Engineer: The target is a DUF985 domain-containing protein from Bacillota, possibly just one domain of it: MNSRSDILKQQYNLQQHPEGGWFAEVYTAPFEIEGRPLAGSIYFLLDKDEISHFHQIDCDEIWYYHEGCGMKVTILGPNGKEEIFLGNEVEKDQRAMVVIPKGVIFGAENLSNEGFTFVSCATTPNFAYEGFRLVYKDEIKNNWASYYDDVEYLAY

The starting design is an 86-residue minibinder: MRILLLSLEVEKDGEIYTIEFWREDGKYRIEVYDEDGEQVLDFKKKVTIREFAQLYKAAILRFSDERDPEKIEELARKLQEAVRNN

Structure prediction before any mutation:
């Protein structure tokens, strides 16, 4: 019998993303604002030994927990570093839904080295790679120096 | 019908990978093979060339030790030129 993460990948036809993680497009809104669909959503699975490296997008992104060990989302923004926990253990301040504001730098990692996390992600407006950029260690060192030692492993 | 746009040999932690970039049926495709010839990535999507260039950079970062942003941008420009020529 395949692992649970393998079953989810097969059941939902997840494909590997070149950046890392596994995804499938689920919804793209039929309405557009200024040539861009109003919203879109995907399934997303972060498997063991994978991280979502620091990046920035031009839209809000909402993550909805479904299953797995849970994630830590690290944000670098106007209020400095923030950490938000996505998961089902409410007594440990994990939330089932988190909102990542547009324009912040963020990355994510599983809370267990041996676990996976399966979520949905929605963006408004719909995600476009034209609004996406990776954030490298040099930018973190230059612009977030006081946090560098804590977070540089999340950056390429 | 598919057209090979660019093929790169890269190294990560002493392991060799081949990253291939294709145009196929109005879409762009990234395939990655390890040194044993096993396919370790297959990604295909209808995107613009600018969007594909970002995905190209992501693949290089994942499968190589290369971290110099100028070299990565140079490789992205080579992909864009290959698309214009095909």
């Amino acid at each position: 019998m395949n692992s649970r993460s393998d079953i989810l990948k097969q059941q939902y036809n997840l494909q590997q993303h070149p950046e890392g993680g596994w995804f499938a497009e689920v919804y793209t809104a039929p309405f557009e604002i200024e040539g861009r669909p109003l919203a879109g959503s995907i399934y997303f699975l972060l498997d063991k030994d994978e991280i979502s490296h620091f990046h920035q997008i031009d839209c809000d992104e909402i993550w909805y927990y479904h299953e797995g060990c849970g994630m830590k989302v690290t944000i670098l923004g106007p209020n400095g570093k923030e950490e938000i926990f996505l998961g089902n253990e409410v007594e440990k301040d994990q939330r089932a839904m988190v909102v990542i504001p547009k324009g912040v730098i963020f990355g994510a990692e599983n809370l267990s080295n041996e676990g996976f996390t399966f979520v949905s992600c929605a963006t408004t407006p719909n995600f476009a790679y034209e609004g996406f950029r990776l954030v490298y260690k040099d930018e973190i060192k230059n612009n977030w120096a006081s946090y560098y030692d804590d977070v540089e492993y999340l950056a390429y | 019908m598919r057209i090979l746009l660019l093929s790169l040999e890269v190294e990560k932690d002493g392991e060799i990978y081949t990253i291939e970039f294709w145009r196929e049926d109005g879409k762009y495709r990234i395939e990655v093979y390890d040194e044993d010839g096993e396919q370790v990535l297959d990604f295909k999507k209808k995107v613009t060339i600018r969007e594909f260039a970002q995905l190209y950079k992501a693949a290089i970062l994942r499968f190589s030790d290369e971290r110099d942003p100028e070299k990565i941008e140079e490789l992205a420009r080579k992909l864009q030129e290959a698309v214009r020529n095909n």

How does it sit?

Analyst: All the structures and binding effects here are computed from models, not measured. The binder presents its fourth strand and first helix. Its Ile30, Leu41, Phe43, Leu55 and Ala58 gather around the target's Pro18, while Lys45, Val47, Glu51 and Leu55 meet the target's Tyr129. Binder Lys45 also forms a salt bridge with target Glu25. Farther along the helix, Leu61 rests on the target's Tyr136 and Tyr156, and Arg62 hydrogen-bonds to the backbone of target His17.

Engineer: Call the best design so far the template, and compare each variant with it. Is binding lost with methionine in place of the binder's Phe43?

Analyst: Yes, predicted binding declines. Phe43, on the fourth strand, lies against the target's Gln15, His17, Pro18 and Phe23, whereas the variant has no reliable docked position. A flexible methionine probably cannot reproduce the flat surface that a ring offers to proline and phenylalanine.

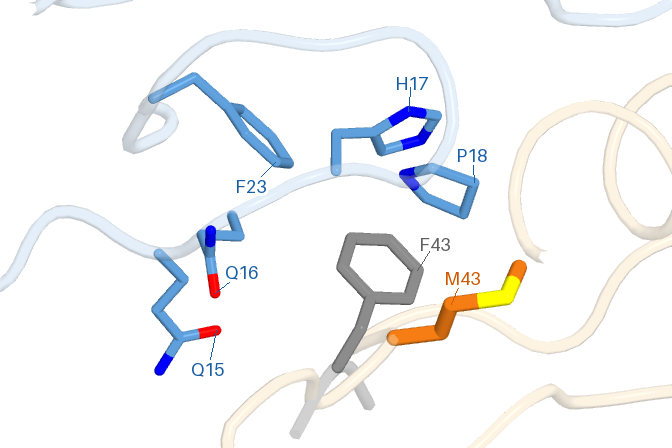
Methionine in place of Phe43 near target Gln15, His17, Pro18 and Phe23, with the old side chain gray, the new one orange and target residues blue. The close-ups each come from a single predicted structure, whose polar contacts are dashed; the text counts only contacts that most of the models share.

Engineer: Is tyrosine in place of Phe43 bad news for binding?

Analyst: Yes, binding is expected to suffer, and again the placement is uncertain. The ring survives, so the added hydroxyl may lack room or a hydrogen-bond partner. Phe43 stays.

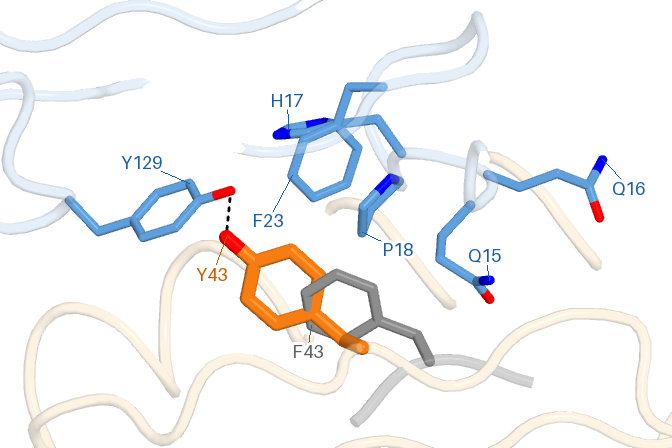
Tyrosine in place of Phe43, with target His17, Pro18, Phe23 and Tyr129.

Engineer: Does affinity improve with phenylalanine in place of Leu41, valine in place of Phe43 and glutamate in place of Leu61?

Analyst: No, predicted affinity drops. In the template, Leu41 touches the target's Gln16 and Pro18, Phe43 adjoins it, and Leu61 covers the target's two tyrosines. The variant yields no dependable complex. Shrinking position 43 and charging position 61 could each hurt, but their effects cannot be separated here.

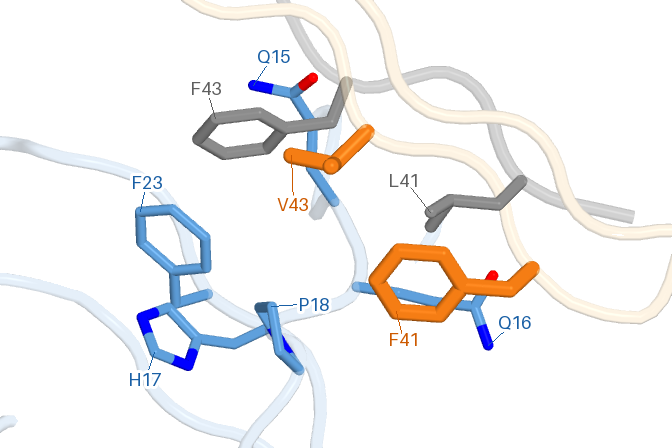
Valine in place of Phe43 and phenylalanine in place of Leu41, with target Gln16, Pro18 and Phe23.

Engineer: How would you describe the impact of valine in place of Ala59 and isoleucine in place of Arg62?

Analyst: Negative, most likely, by the prediction. Both lie in the first helix, where Ala59 only grazes target Pro18 and Arg62 reaches the His17 backbone and Gly20. The variant's binding mode is unresolved. Isoleucine's side chain cannot make arginine's hydrogen bond, and both new residues branch near the backbone, which helices tend to disfavor. Either could contribute.

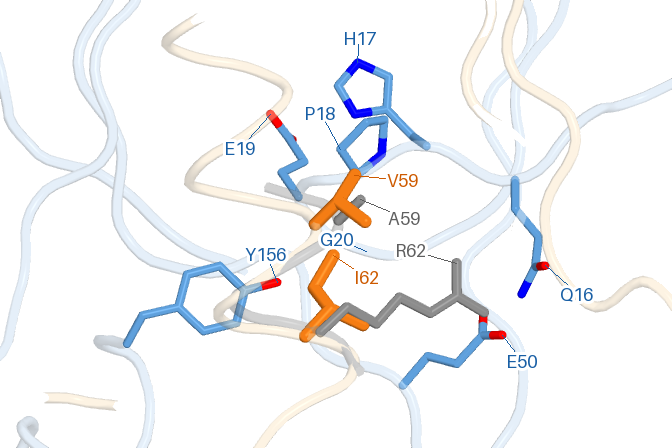
Isoleucine in place of Arg62 and valine in place of Ala59, with target His17, Pro18, Gly20 and Glu50.

Engineer: Is binding lost with histidine in place of Arg67?

Analyst: No, the models show a gain. In the loop after the first helix, Arg67 hardly reaches the target's Tyr156, but histidine settles against it. A compact ring plausibly suits that aromatic surface better than a long, mobile side chain. His67 joins the template.

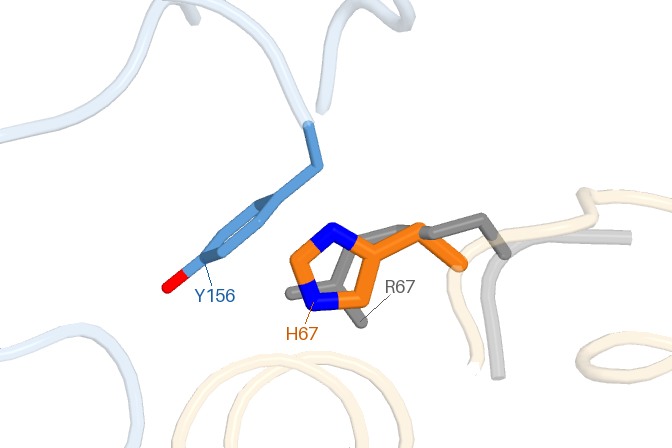
Histidine in place of Arg67, beside target Tyr156.

Engineer: Are tryptophan in place of Ala58 and leucine in place of Ala59 bad news?

Analyst: Yes, predicted binding suffers badly. Ala58 sits against the target's Pro18 and Glu19, with Ala59 at the fringe of Pro18. With both enlarged, no convincing arrangement emerges. The added bulk may hold the helix off the target, though I cannot blame either replacement alone.

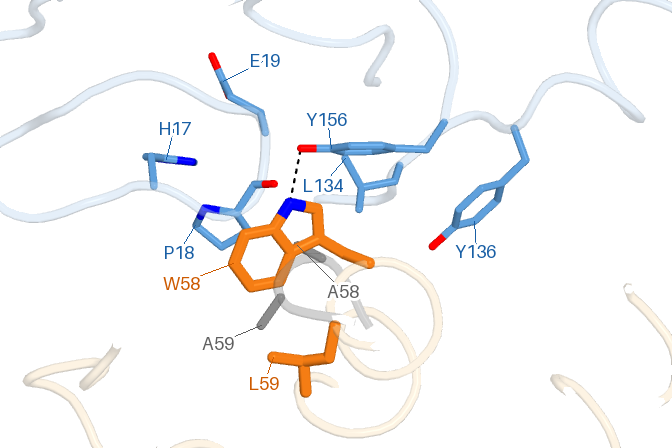
Tryptophan in place of Ala58 and leucine in place of Ala59, with target Pro18, Glu19 and Leu134.

Engineer: Does leucine in place of Ala58, by itself, improve affinity?

Analyst: Yes, computed affinity improves. Leucine keeps alanine's contacts with the target's Pro18 and Glu19 and extends to Phe132 and Leu134. It appears to fill a hydrophobic space that alanine leaves open. Leu58 is carried forward.

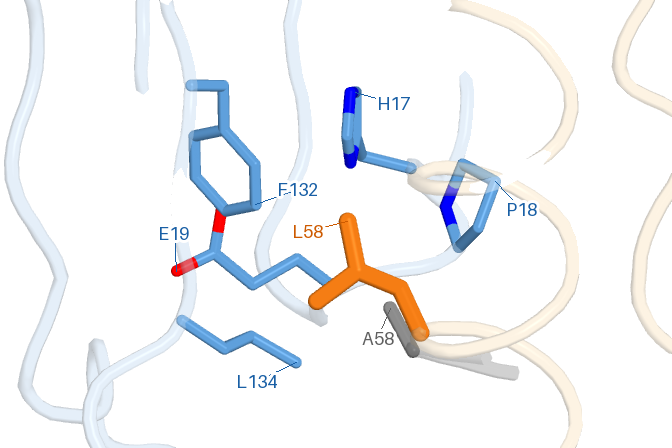
Leucine in place of Ala58, with target Pro18, Glu19, Phe132 and Leu134.

Engineer: What is the impact of serine in place of Phe21?

Analyst: Most likely positive, according to the models, so Ser21 is kept. Neither residue at this second-strand position makes lasting contact with the target. Elsewhere, the binder's Gln54 gains a hydrogen bond to the backbone of target Phe132. The helix may shift a little, but the contacts do not show why.

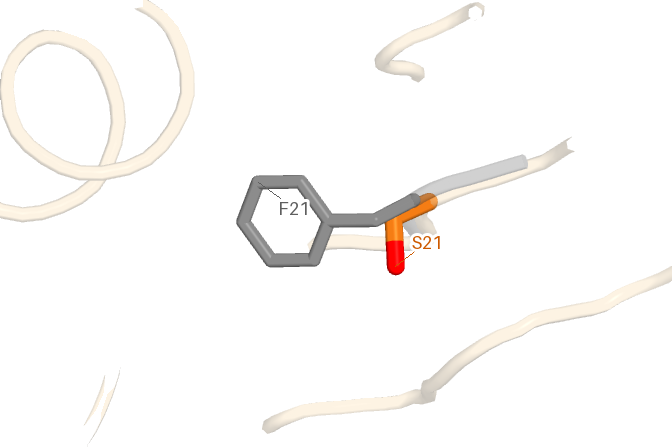
Serine in place of Phe21, with no target residue close enough to draw.

Engineer: Is binding lost with tyrosine in place of Leu58 and isoleucine in place of His67?

Analyst: Yes, predicted binding declines sharply. The template has Leu58 between the target's Pro18 and Phe132, and His67 on Tyr156, while the variant cannot be placed with confidence. Tyrosine may be too large for the first site, and isoleucine removes the ring from the second. Either or both could be responsible.

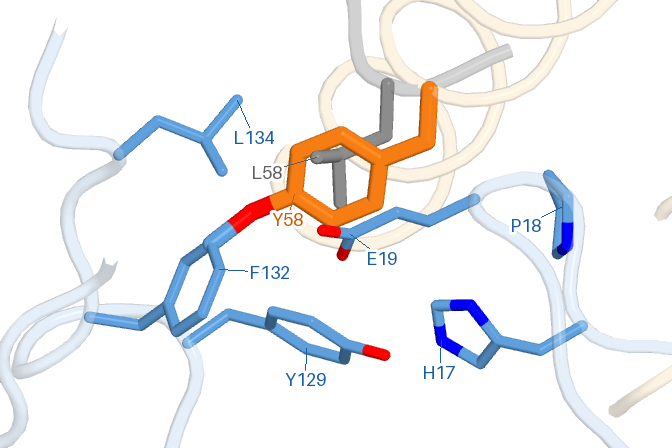
Tyrosine in place of Leu58, with target Pro18, Glu19, Phe132 and Leu134.

Engineer: Are asparagine in place of Asp42 and tyrosine in place of Lys44 bad news for binding?

Analyst: No, good news: modelled binding rises, and both enter the template. Position 42 brushes the target's Gln15 and Gln16 before and after. Lys44 has no stable contact, whereas Tyr44 makes a backbone hydrogen bond to Gln15. Tyrosine favors strands, so the pair may help the fourth strand align with the target's. The gain comes even though binder Glu51 loses its hydrogen bond to the target's Tyr129 backbone and its packing against Glu130.

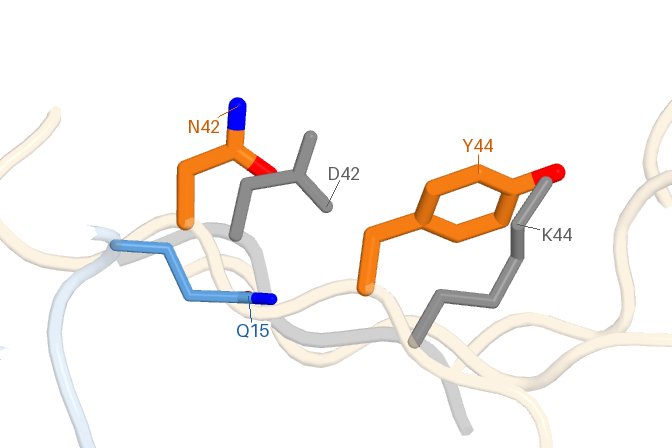
Asparagine in place of Asp42 and tyrosine in place of Lys44, near target Gln15.

Engineer: Does affinity improve with methionine in place of Lys57, valine in place of Ile72 and glutamate in place of Gln80?

Analyst: Yes, affinity is predicted to improve, and all three are retained. Met57, in the first helix, picks up a faint contact with target Tyr136 that lysine lacks. In the second helix, Val72 gives up isoleucine's equally faint contact with that tyrosine, and position 80 stays clear of the target. Such small shifts do not explain the gain.

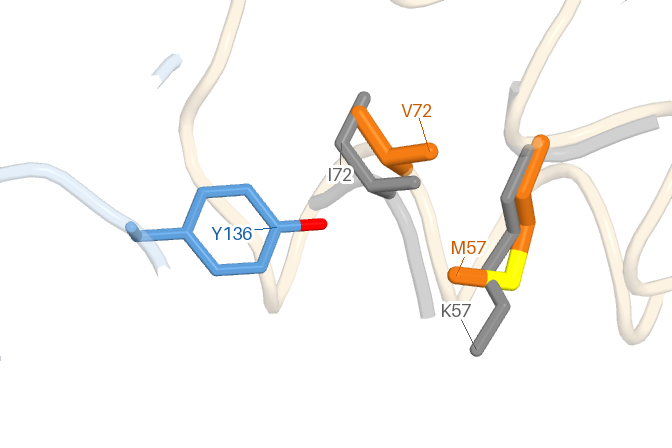
Methionine in place of Lys57 and valine in place of Ile72, near target Tyr136.

Engineer: How would you describe the impact of methionine in place of both Phe43 and Leu55?

Analyst: Probably negative, as modelled. Both methionines still touch the target's Pro18, but position 43 loses Phe23 and position 55 loses Tyr129. Each original side chain links the proline to an aromatic residue, and breaking those links is a plausible cost. The template stands.

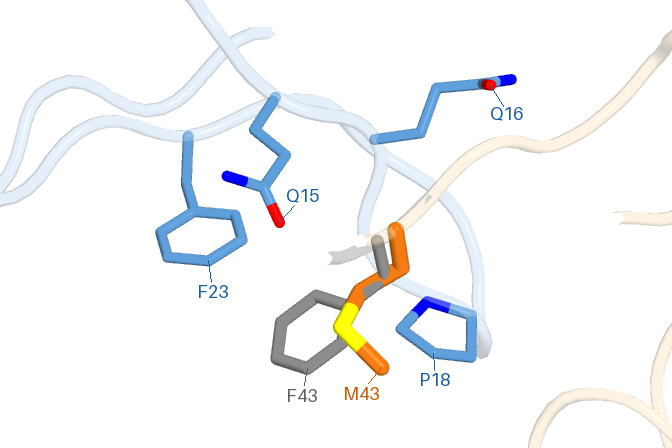
Methionine in place of Phe43, with target Gln15, Gln16, Pro18 and Phe23.

Engineer: Is binding lost with tyrosine in place of Glu51 and glutamine in place of Leu55?

Analyst: Yes, the expected decline is large. Tyr51 keeps glutamate's contact with target Tyr129 and removes a negative charge near target Glu130. Gln55, however, loses Pro18 and scarcely meets Tyr129. A polar amide seems ill suited between those rings, although the tyrosine may share the blame.

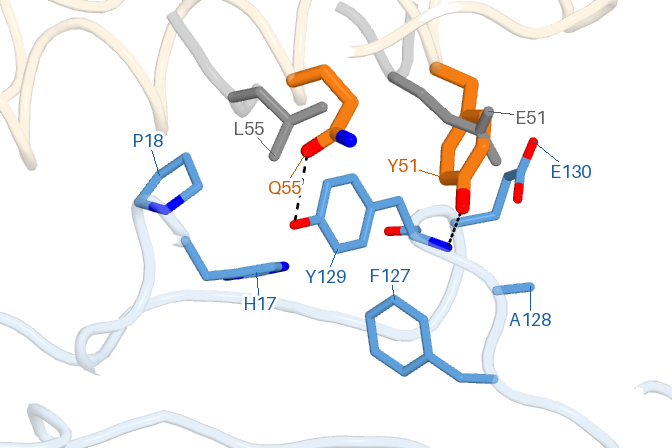
Tyrosine in place of Glu51 and glutamine in place of Leu55, with target Pro18, Tyr129 and Glu130.

Engineer: Is it bad news to have tyrosine in place of Phe43, phenylalanine in place of Leu55 and tyrosine in place of Leu58?

Analyst: Yes, binding suffers heavily in the prediction. Tyr43 keeps the target's Pro18 and Phe23, Phe55 trades Tyr129 for His17, and Tyr58 adds His17 to leucine's partners. Plenty of contact remains, but touching is not the same as fitting: these larger side chains may crowd one another around Pro18.

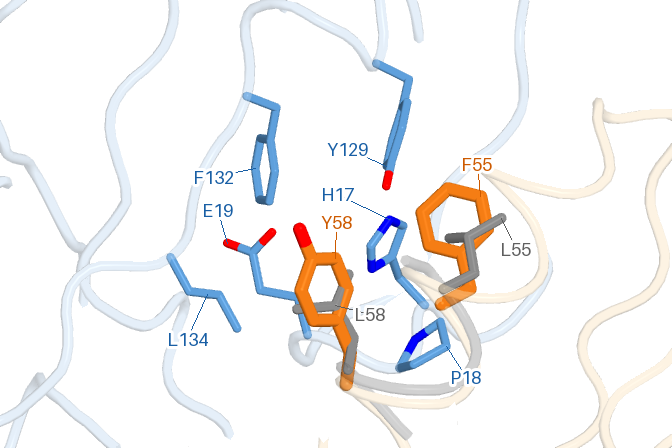
Tyrosine in place of Leu58 and phenylalanine in place of Leu55, with target His17, Pro18, Tyr129 and Phe132.

Engineer: Does lysine in place of Leu61 improve affinity?

Analyst: No, computed affinity drops steeply. Lysine holds on to target Tyr136 but loses Tyr156. Binder Leu58 also parts from target Glu19, and binder Arg62 loses both Gly20 and the salt bridge it makes in the template with target Glu50. Leucine's nonpolar fit against the tyrosines seems to seat this whole end of the helix.

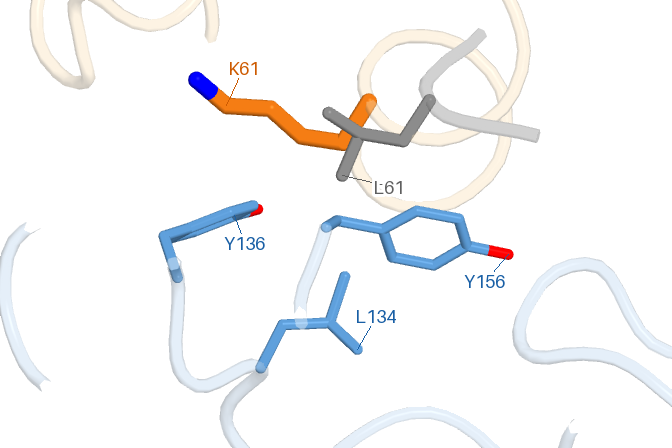
Lysine in place of Leu61, with target Leu134, Tyr136 and Tyr156.

Engineer: What is the impact of isoleucine in place of Glu51?

Analyst: Negative, most likely, in the models. Isoleucine still lies against target Tyr129 and removes the like-charge pairing with target Glu130, so the contacts do not account for the loss. Glutamate may simply suit this part of the helix better.

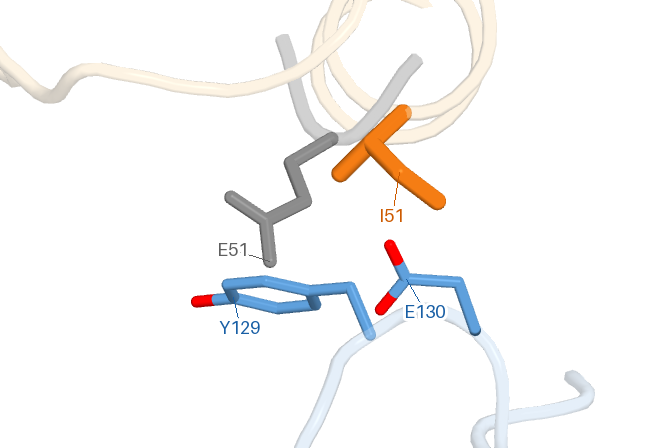
Isoleucine in place of Glu51, with target Tyr129 and Glu130.

Engineer: Which design is best overall?

Analyst: The template carrying Ser21, Asn42, Tyr44, Met57, Leu58, His67, Val72 and Glu80: MRILLLSLEVEKDGEIYTIESWREDGKYRIEVYDEDGEQVLNFYKKVTIREFAQLYMLAILRFSDEHDPEKVEELARKLEEAVRNN

Its predicted binding is far better than the starting design's, and its interface is modelled with confidence.

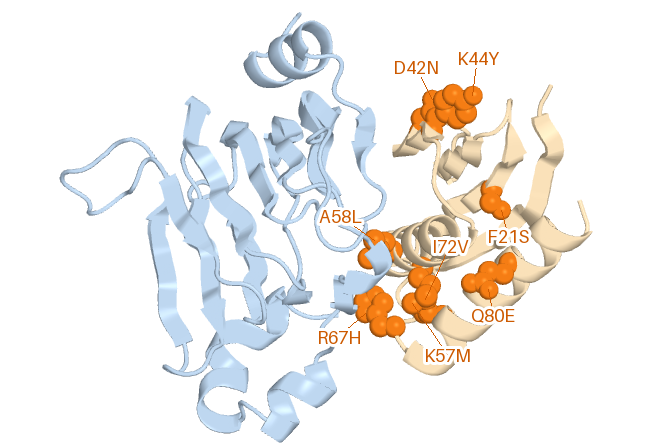
The whole final complex, with the target pale blue, the binder pale orange and side chains that differ from the start as orange spheres.

Engineer: So what does this target want from a binder?

Analyst: The predictions favor a close nonpolar fit around the target's Pro18. Binder Leu41 flanks it, Phe43 links it to Phe23, Leu55 to Tyr129, and Leu58 to Phe132 and Leu134. At the target's Tyr136 and Tyr156, they favor leucine at binder position 61, helped by His67 on Tyr156 and Pro69 on Tyr136.

Polar contacts frame that core. The binder's Val40, Asn42 and Tyr44 make backbone hydrogen bonds to target Gln16 or Gln15, Lys45 pairs with Glu25, and Arg62 engages Glu50 and the His17 backbone.

The models argue against methionine or tyrosine at binder position 43, lysine at 61, and isoleucine at 51, where glutamate does better despite the nearby like charge. Large aromatics at 58, moving away from leucine at 55 and removing Arg62 also look unfavorable, though those appear only alongside other replacements.